The surface that the binder covers on its target, a bacterial DUF4258 domain-containing protein, is made up of strands, a short stretch of helix and the loops beside them. Hydrophobic side chains lie among charged and polar ones, and a 90-residue minibinder meets them with its second and third helices and the connecting loop.

Target sequence: MLGSRGDNKPEVIEMVISKPAHTEMQSDGRVRKWAEIREEGKYLRVILLSDGETVHNAFFDRDFKKEV

Starting binder sequence: SKSERELYLELVDRMVRRIERGYRRGEISREVALELLDIMSDMRIALGLAKYYDLNLRQIFEVYARDVAKVNPEYGRIFRELYREVVEGQ

Predicted starting complex, target first:
């Protein structure tokens, strides 16, 4: 399904997990990963449980700045 | 009855209509309205992903409510009022 719903497919989350621009470990063991979605500088943050595989949350992080 | 995700989508729809009304009434500039609508677009996409994953919808709301407030604090307050009405049933 591509039409107006293209960005809400599960493949988007899998792309962020496999090719993150940035990864951080939280103090509680959860893992945060970001990747750019679309060419407009929109970065999706994916939050994984401590196993590094189970998705806990995902949303666009409008404050994220790609490191130089 | 509506699912939890459908309540959050209703919240987004109401906020979009409120932003558009605020623009028509001169409460906010075109640039502010477009930025607020862009935030609502991002939230709608995140809610779409919730079809496939058991996401924390309250956290998604809190993230975007903060983004709204950064653009326009009064509209941040309005968005939280709509949240209470639509999601919490107040």
């Amino acid at each position: 399904m591509l039409g107006s719903r293209g960005d809400n497919k599960p493949e988007v989350i899998e792309m962020v997990i496999s090719k993150p621009a940035h990864t951080e470990m939280q103090s509680d063991g959860r893992v945060r990963k970001w990747a750019e979605i679309r060419e407009e500088g929109k970065y999706l943050r994916v939050i994984l449980l401590s196993d590094g595989e189970t998705v806990h949350n995902a949303f666009f992080d409008r404050d994220f700045k790609k490191e130089v | 009855s509506k699912s939890e995700r459908e309540l959050y989508l209703e919240l987004v729809d109401r906020m979009v209509r409120r932003i558009e009304r605020g623009y028509r009434r001169g409460e906010i500039s075109r640039e502010v309205a477009l930025e607020l609508l862009d935030i609502m677009s991002d939230m709608r996409i995140a809610l779409g992903l919730a079809k496939y994953y058991d996401l924390n919808l309250r956290q998604i709301f809190e993230v975007y409510a903060r983004d709204v407030a950064k653009v326009n604090p009064e509209y941040g307050r309005i968005f939280r009022e709509l949240y209470r009405e639509v999601v919490e049933g107040q």

Initially, the binder's second helix presents acidic side chains to target Lys42 and Arg62, and hydrophobic ones to target Ile13, Leu44, Phe59 and Phe60. Its loop passes target Asn57, and its third helix covers target Phe59 and reaches Asp63. All structures and effects described here are computed predictions, and none has been measured. Each design is built on the running best, at first the starting binder, and its replacements are carried forward only where stated.

D38L likely disfavors complex formation, according to the prediction. Binder Asp38, on the second helix, forms salt bridges with target Lys42 and Arg62, whereas leucine only grazes Arg62. Losing a negative charge beside two basic residues is the probable cost.

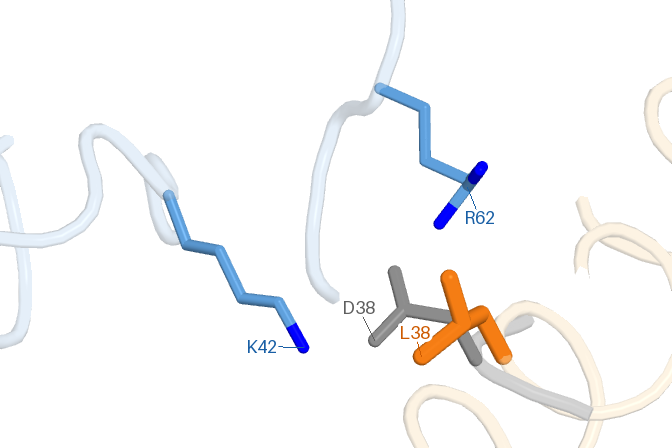
D38L beside target Lys42 and Arg62, with the old side chain in gray, the new one in orange and target residues in blue. Here and below, any dashes link polar atoms that lie close in one sampled model; only those that persist from model to model count as bonds in the text.

The binder bearing I39W and N56H is predicted to engage the target less tightly than the running best does. Tryptophan rests against target Arg62 as isoleucine does, and the loop histidine keeps a backbone hydrogen bond to target Asn57 while adding a bond to target His56. Binder Glu35, however, loses its salt bridge with Arg62, which may help offset these gains.

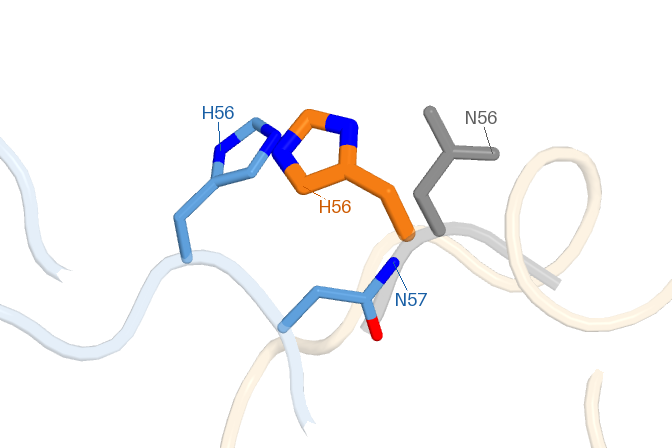
N56H with target His56 and Asn57.

It seems from the modelling that the Y64F variant binds the target about as strongly as the running best. This third-helix position gives up a hydrogen bond to the backbone of target Phe60 and contact with Arg62, but its ring stays on target Phe59. The hydroxyl therefore appears dispensable.

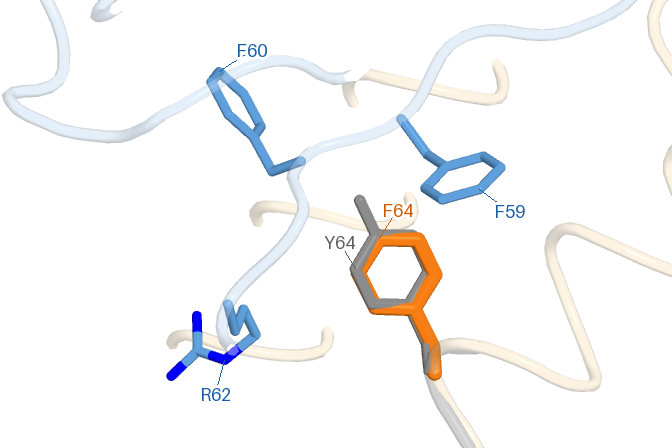
Y64F with target Phe59, Phe60 and Arg62.

V63K is expected to disfavor complex formation. Lysine preserves the third-helix contact with target Phe59 and adds a salt bridge to target Asp63, so the contacts do not explain the decline. Possibly a charge is costly to shield from water beside the aromatic ring.

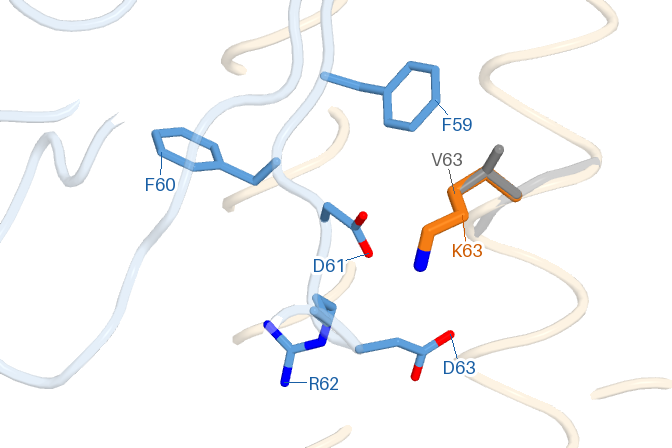
V63K with target residues Phe59 to Asp63.

The binder bearing N56D and Q59E is predicted to engage the target more tightly than the running best does, and takes its place. Binder Asp56 keeps the backbone hydrogen bond to target Asn57, and Glu59, on the third helix, still bonds to Asn57 and lies against target Phe59. These unchanged contacts offer no explanation. Exchanging two amides for acids may improve the electrostatics, but neither replacement can be credited alone.

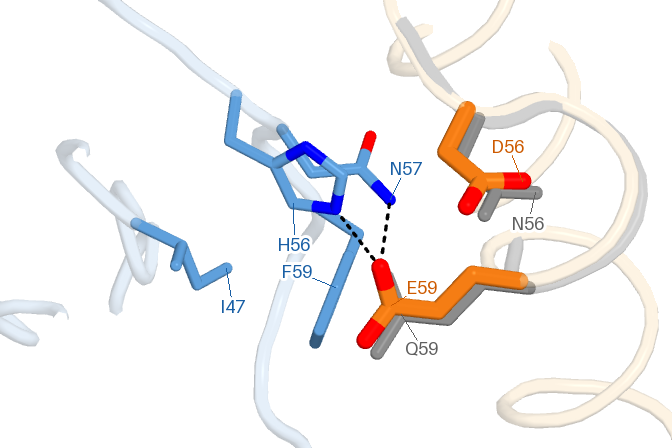
Q59E and N56D with target Ile47, His56, Asn57 and Phe59.

It seems that the D42I, L49F and L55F variant, as modelled, binds less strongly than the running best. Both phenylalanines broaden their contacts, position 49 adding target Val12 and loop position 55 spanning target Val55 to Ala58. Isoleucine, though, removes the salt bridges from binder Asp42 to target Lys42 and Arg62, and binder Asp38 also loses its bridge to Arg62. The lost charge pairing plausibly outweighs the added packing.

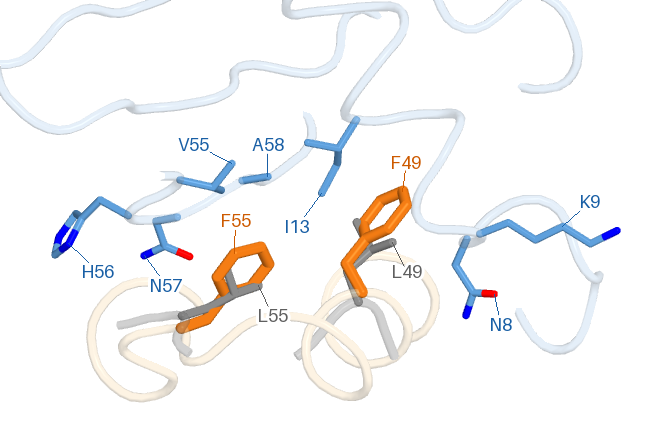
L49F and L55F with target Asn8, Lys9, Ile13 and Val55 to Ala58.

I39L, L55R and Y64F together are predicted to disfavor complex formation strongly. The original residues touch target Arg62, Asn57 and Phe59, respectively, but the variant cannot be placed reliably on the target, so its contacts are unknown. Because Y64F alone is neutral in the starting binder, suspicion falls on the other two, perhaps chiefly on the long, charged arginine replacing a loop leucine.

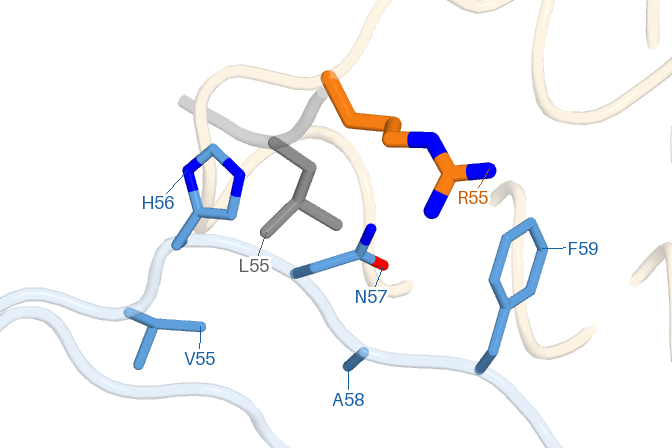
L55R with target residues Val55 to Phe59.

The binder bearing L49F, D67Y and K70E is computed to engage the target more tightly, and becomes the running best. Binder Phe49 retains leucine's contacts, including target Ile13 and Leu44, and adds Asp7 and Val12. On the third helix, Tyr67 removes an acid from beside target Asp63 and hydrogen bonds to the backbone of target Arg62. Binder Glu70 turns a salt bridge with Asp63 into a pairing of like charges, but binder Arg66 takes over the bridge. The gain belongs to the set, and not every member need contribute.

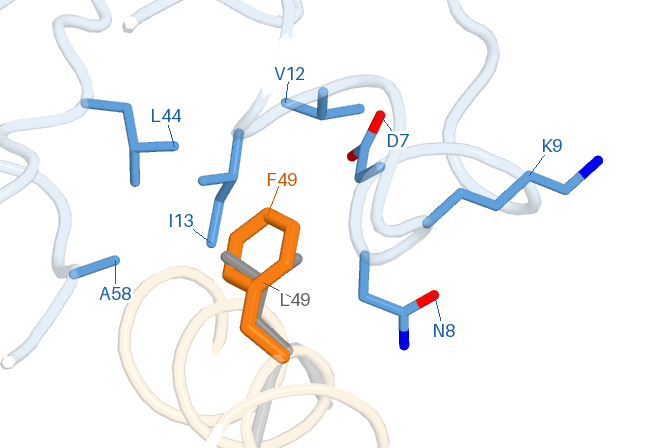
L49F with target Asp7, Asn8, Lys9, Val12, Ile13, Leu44 and Ala58.

It seems from the prediction that the F49L, E59R and Y67F variant binds far less strongly than the running best. Leucine no longer reaches target Asp7 or Val12, and binder Phe67 lacks the hydroxyl that bonds to the target backbone. Binder Arg59 loses the hydrogen bond to target Asn57 and approaches target Arg45, so repulsion may compound these losses.

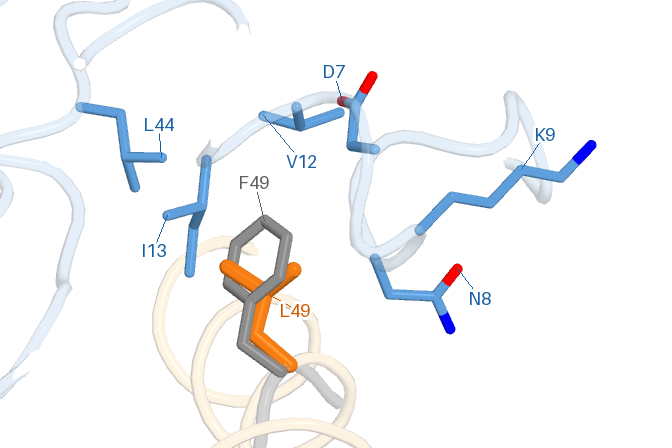
F49L with target Asp7, Asn8, Lys9, Val12, Ile13 and Leu44.

I45K likely favors complex formation in the model, and is carried forward. Isoleucine at this second-helix position touches target Asp7, Arg38 and Phe60. Lysine keeps Asp7 and Phe60 and forms a salt bridge with target Glu40. Its hydrocarbon stem apparently supplies the packing while its charged tip finds a partner.

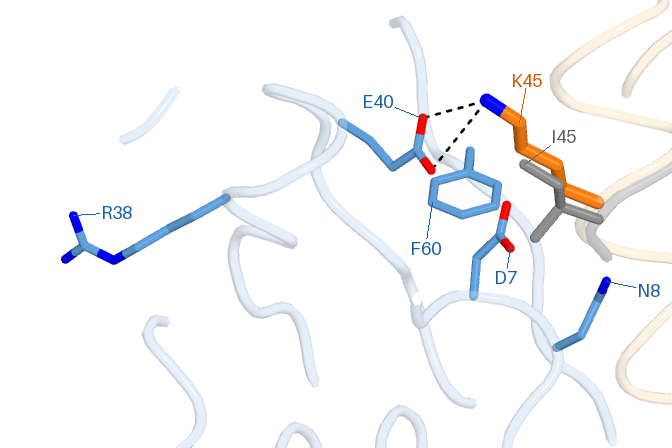
I45K with target Asp7, Asn8, Arg38, Glu40 and Phe60.

The binder bearing E35I and D38N is expected to engage the target less tightly than the running best does. Isoleucine scarcely reaches target Arg62, with which glutamate forms a salt bridge, and asparagine offers target Lys42 and Arg62 hydrogen bonds in place of salt bridges. Together with D38L, this suggests that the basic patch needs opposite charge more than mere polarity.

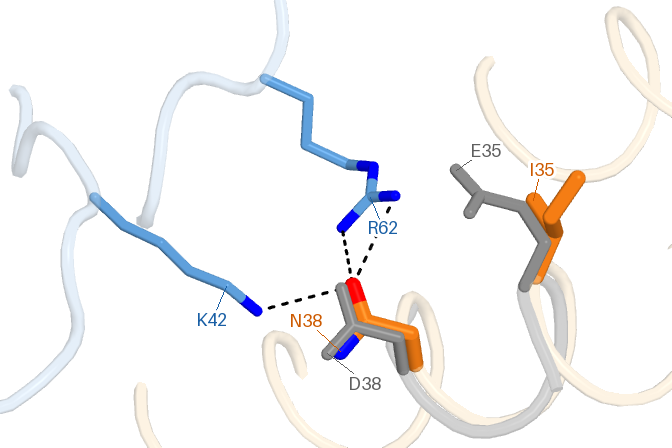
D38N and E35I with target Lys42 and Arg62.

The F49L, L55V and R66H variant seems, as computed, to bind far less strongly than the running best. Leucine loses target Val12, valine only brushes target His56 and Asn57, and histidine abandons the salt bridge with target Asp63. In the binder loop, Tyr53 and Asp56 also lose their hydrogen bonds to the target. Several parts of the interface loosen at once, which may account for the size of the decline.

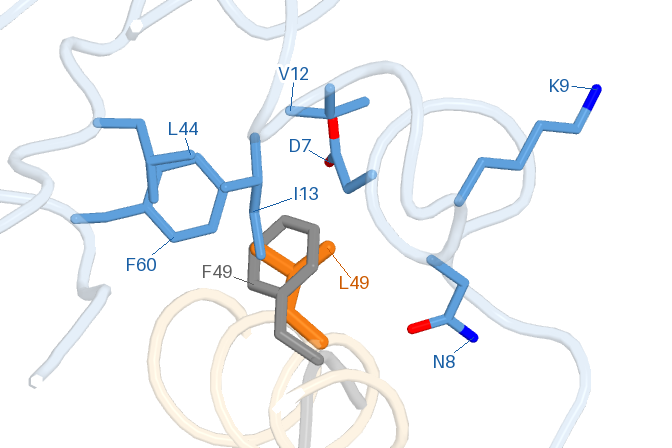
F49L with target Asp7 to Lys9, Val12, Ile13, Leu44 and Phe60.

F49S, E59P and Y67F are predicted to disfavor complex formation greatly. Serine bonds to the backbone of target Asn8 but leaves Val12, Ile13 and Leu44, and binder Phe67 again loses the bond to target Arg62. Proline forfeits the hydrogen bonds that glutamate now makes with target His56 and Asn57, and might also distort the third helix.

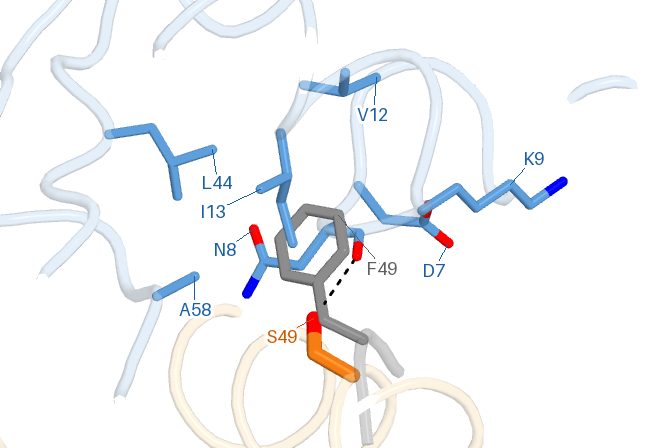
F49S with target Asp7 to Lys9, Val12, Ile13, Leu44 and Ala58.

The binder bearing F49A and D54S is modelled as engaging the target about as tightly as the running best does. Alanine keeps only target Asn8, while loop position 54 remains marginal to the interface. Binder Lys45 gains a backbone hydrogen bond with Asn8, and binder Lys51 a salt bridge with target Asp7, which may compensate. Loss of the ring at position 49 is thus not a sufficient explanation for the earlier large declines.

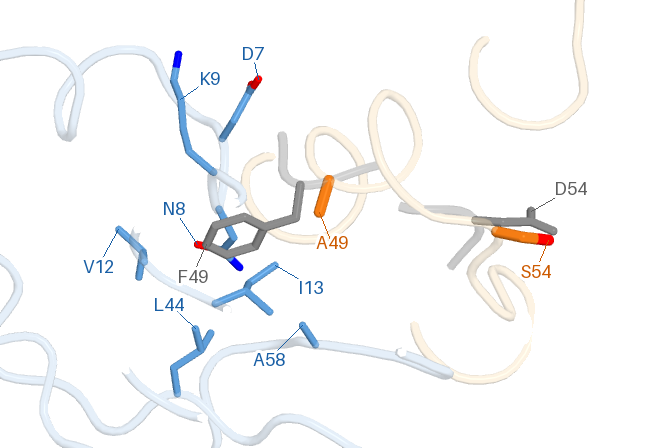
F49A and D54S with target Asp7 to Lys9, Val12, Ile13, Leu44 and Ala58.

It seems from the modelling that the A46D and Y64K variant binds about as strongly as the running best. Lysine keeps tyrosine's hydrogen bond to the backbone of target Phe60 but leaves Phe59. Aspartate, on the second helix, stays against Phe59 and adds its own bond to that backbone, while binder Ile60 gains contact with Phe59. These changes, and a lost bridge from binder Asp42 to target Arg62, appear to balance.

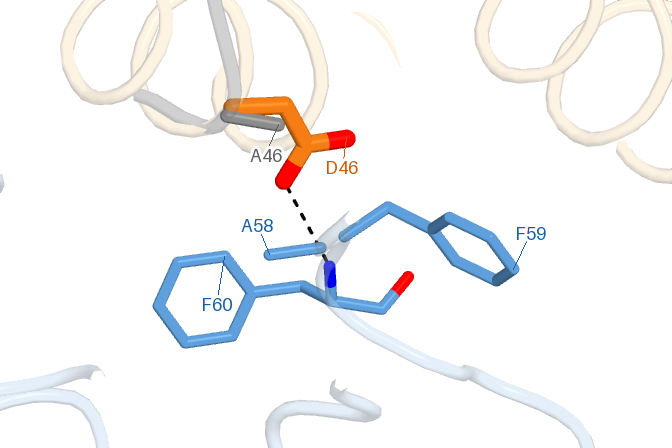
A46D with target Ala58, Phe59 and Phe60.

G48H is expected to leave complex formation essentially unaffected. Glycine, on the second helix, hardly meets target Asn8, and histidine only skims target Leu2, Gly3 and Ser4. The position probably lies too near the rim for the added side chain to matter.

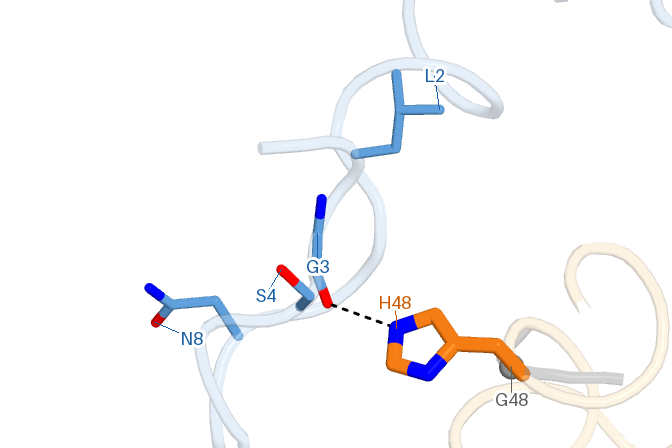
G48H with target Leu2, Gly3, Ser4 and Asn8.

The binder bearing L55N, I60T and Y67W is predicted to engage the target less tightly than the running best does. Asparagine and threonine hydrogen bond to target Asn57, where leucine and isoleucine provide nonpolar packing. Tryptophan spreads over target Phe59 and Asp61 to Asp63, bonding to Asp63 instead of the Arg62 backbone. These richer contacts do not explain the decline, although the new polar groups may gain little by exchanging water for the target.

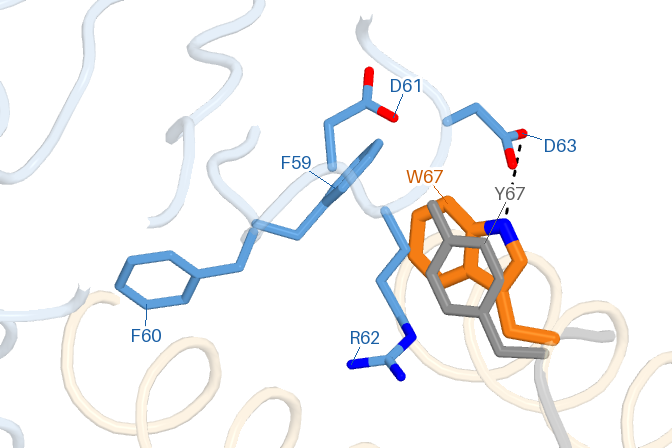
Y67W with target residues Phe59 to Asp63.

It seems that the D38W and E59N variant, as modelled, binds less strongly than the running best. Tryptophan finds no lasting contact to replace the salt bridges with target Lys42 and Arg62, and asparagine loses the hydrogen bonds to target His56 and Asn57. Given the outcome of D38L, removing binder Asp38 could be enough to cause this.

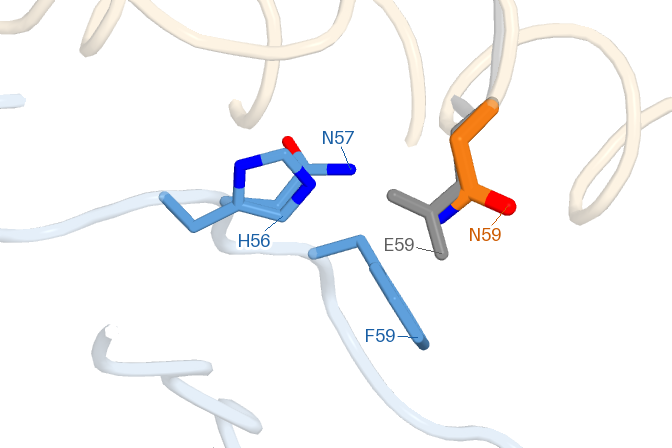
E59N with target His56, Asn57 and Phe59.

E59G likely leaves complex formation about unchanged in the prediction. Glycine gives up the hydrogen bonds to target His56 and Asn57, while binder Asp56 gains packing and a backbone hydrogen bond with His56. The glutamate's bonds therefore appear either minor or replaceable by the neighboring loop.

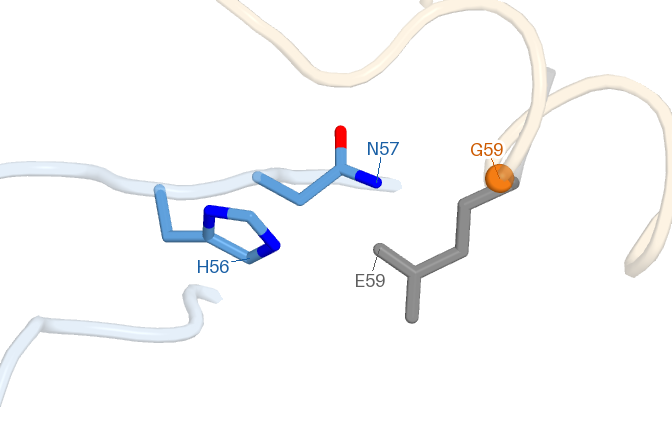
E59G with target His56 and Asn57.

The best design overall is the one completed by I45K, which also carries L49F, N56D, Q59E, D67Y and K70E. Its interface is modelled with confidence, and it is predicted to bind far better than the starting binder.

Final binder sequence: SKSERELYLELVDRMVRRIERGYRRGEISREVALELLDIMSDMRKALGFAKYYDLDLREIFEVYARYVAEVNPEYGRIFRELYREVVEGQ

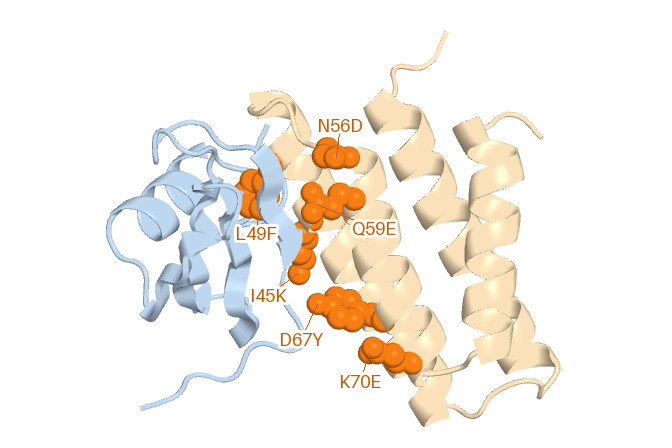
The whole final complex, with the target in pale blue, the binder in pale orange and side chains that differ from the start as orange spheres.

The predictions favor a binder whose second helix matches the target's charges: acids at positions 35, 38 and 42 facing target Lys42 and Arg62, and lysine at 45 reaching target Glu40. Binder Asp38 and Lys45 have the clearest support, since single replacements isolate them. Phenylalanine at 49 covers target Val12, Ile13 and Leu44, although alanine is tolerated in one combination. Aliphatic side chains are favored at binder positions 55, 60 and 63, against target Asn57 and Phe59, as are Arg66 opposite target Asp63 and Tyr67 against target Arg62. Among these, only position 63 is examined alone. Acids at binder positions 56 and 59 help as a pair, though 59 also accepts glycine, and positions 48, 54 and 64 allow some variation.

The predictions argue against removing the second helix's acids, placing lysine at 63, or adopting combinations that replace Leu55 or put arginine or proline at 59. Extra bulk or hydrogen bonds bring no dependable benefit on this surface, particularly when a salt bridge to its basic patch is lost in exchange.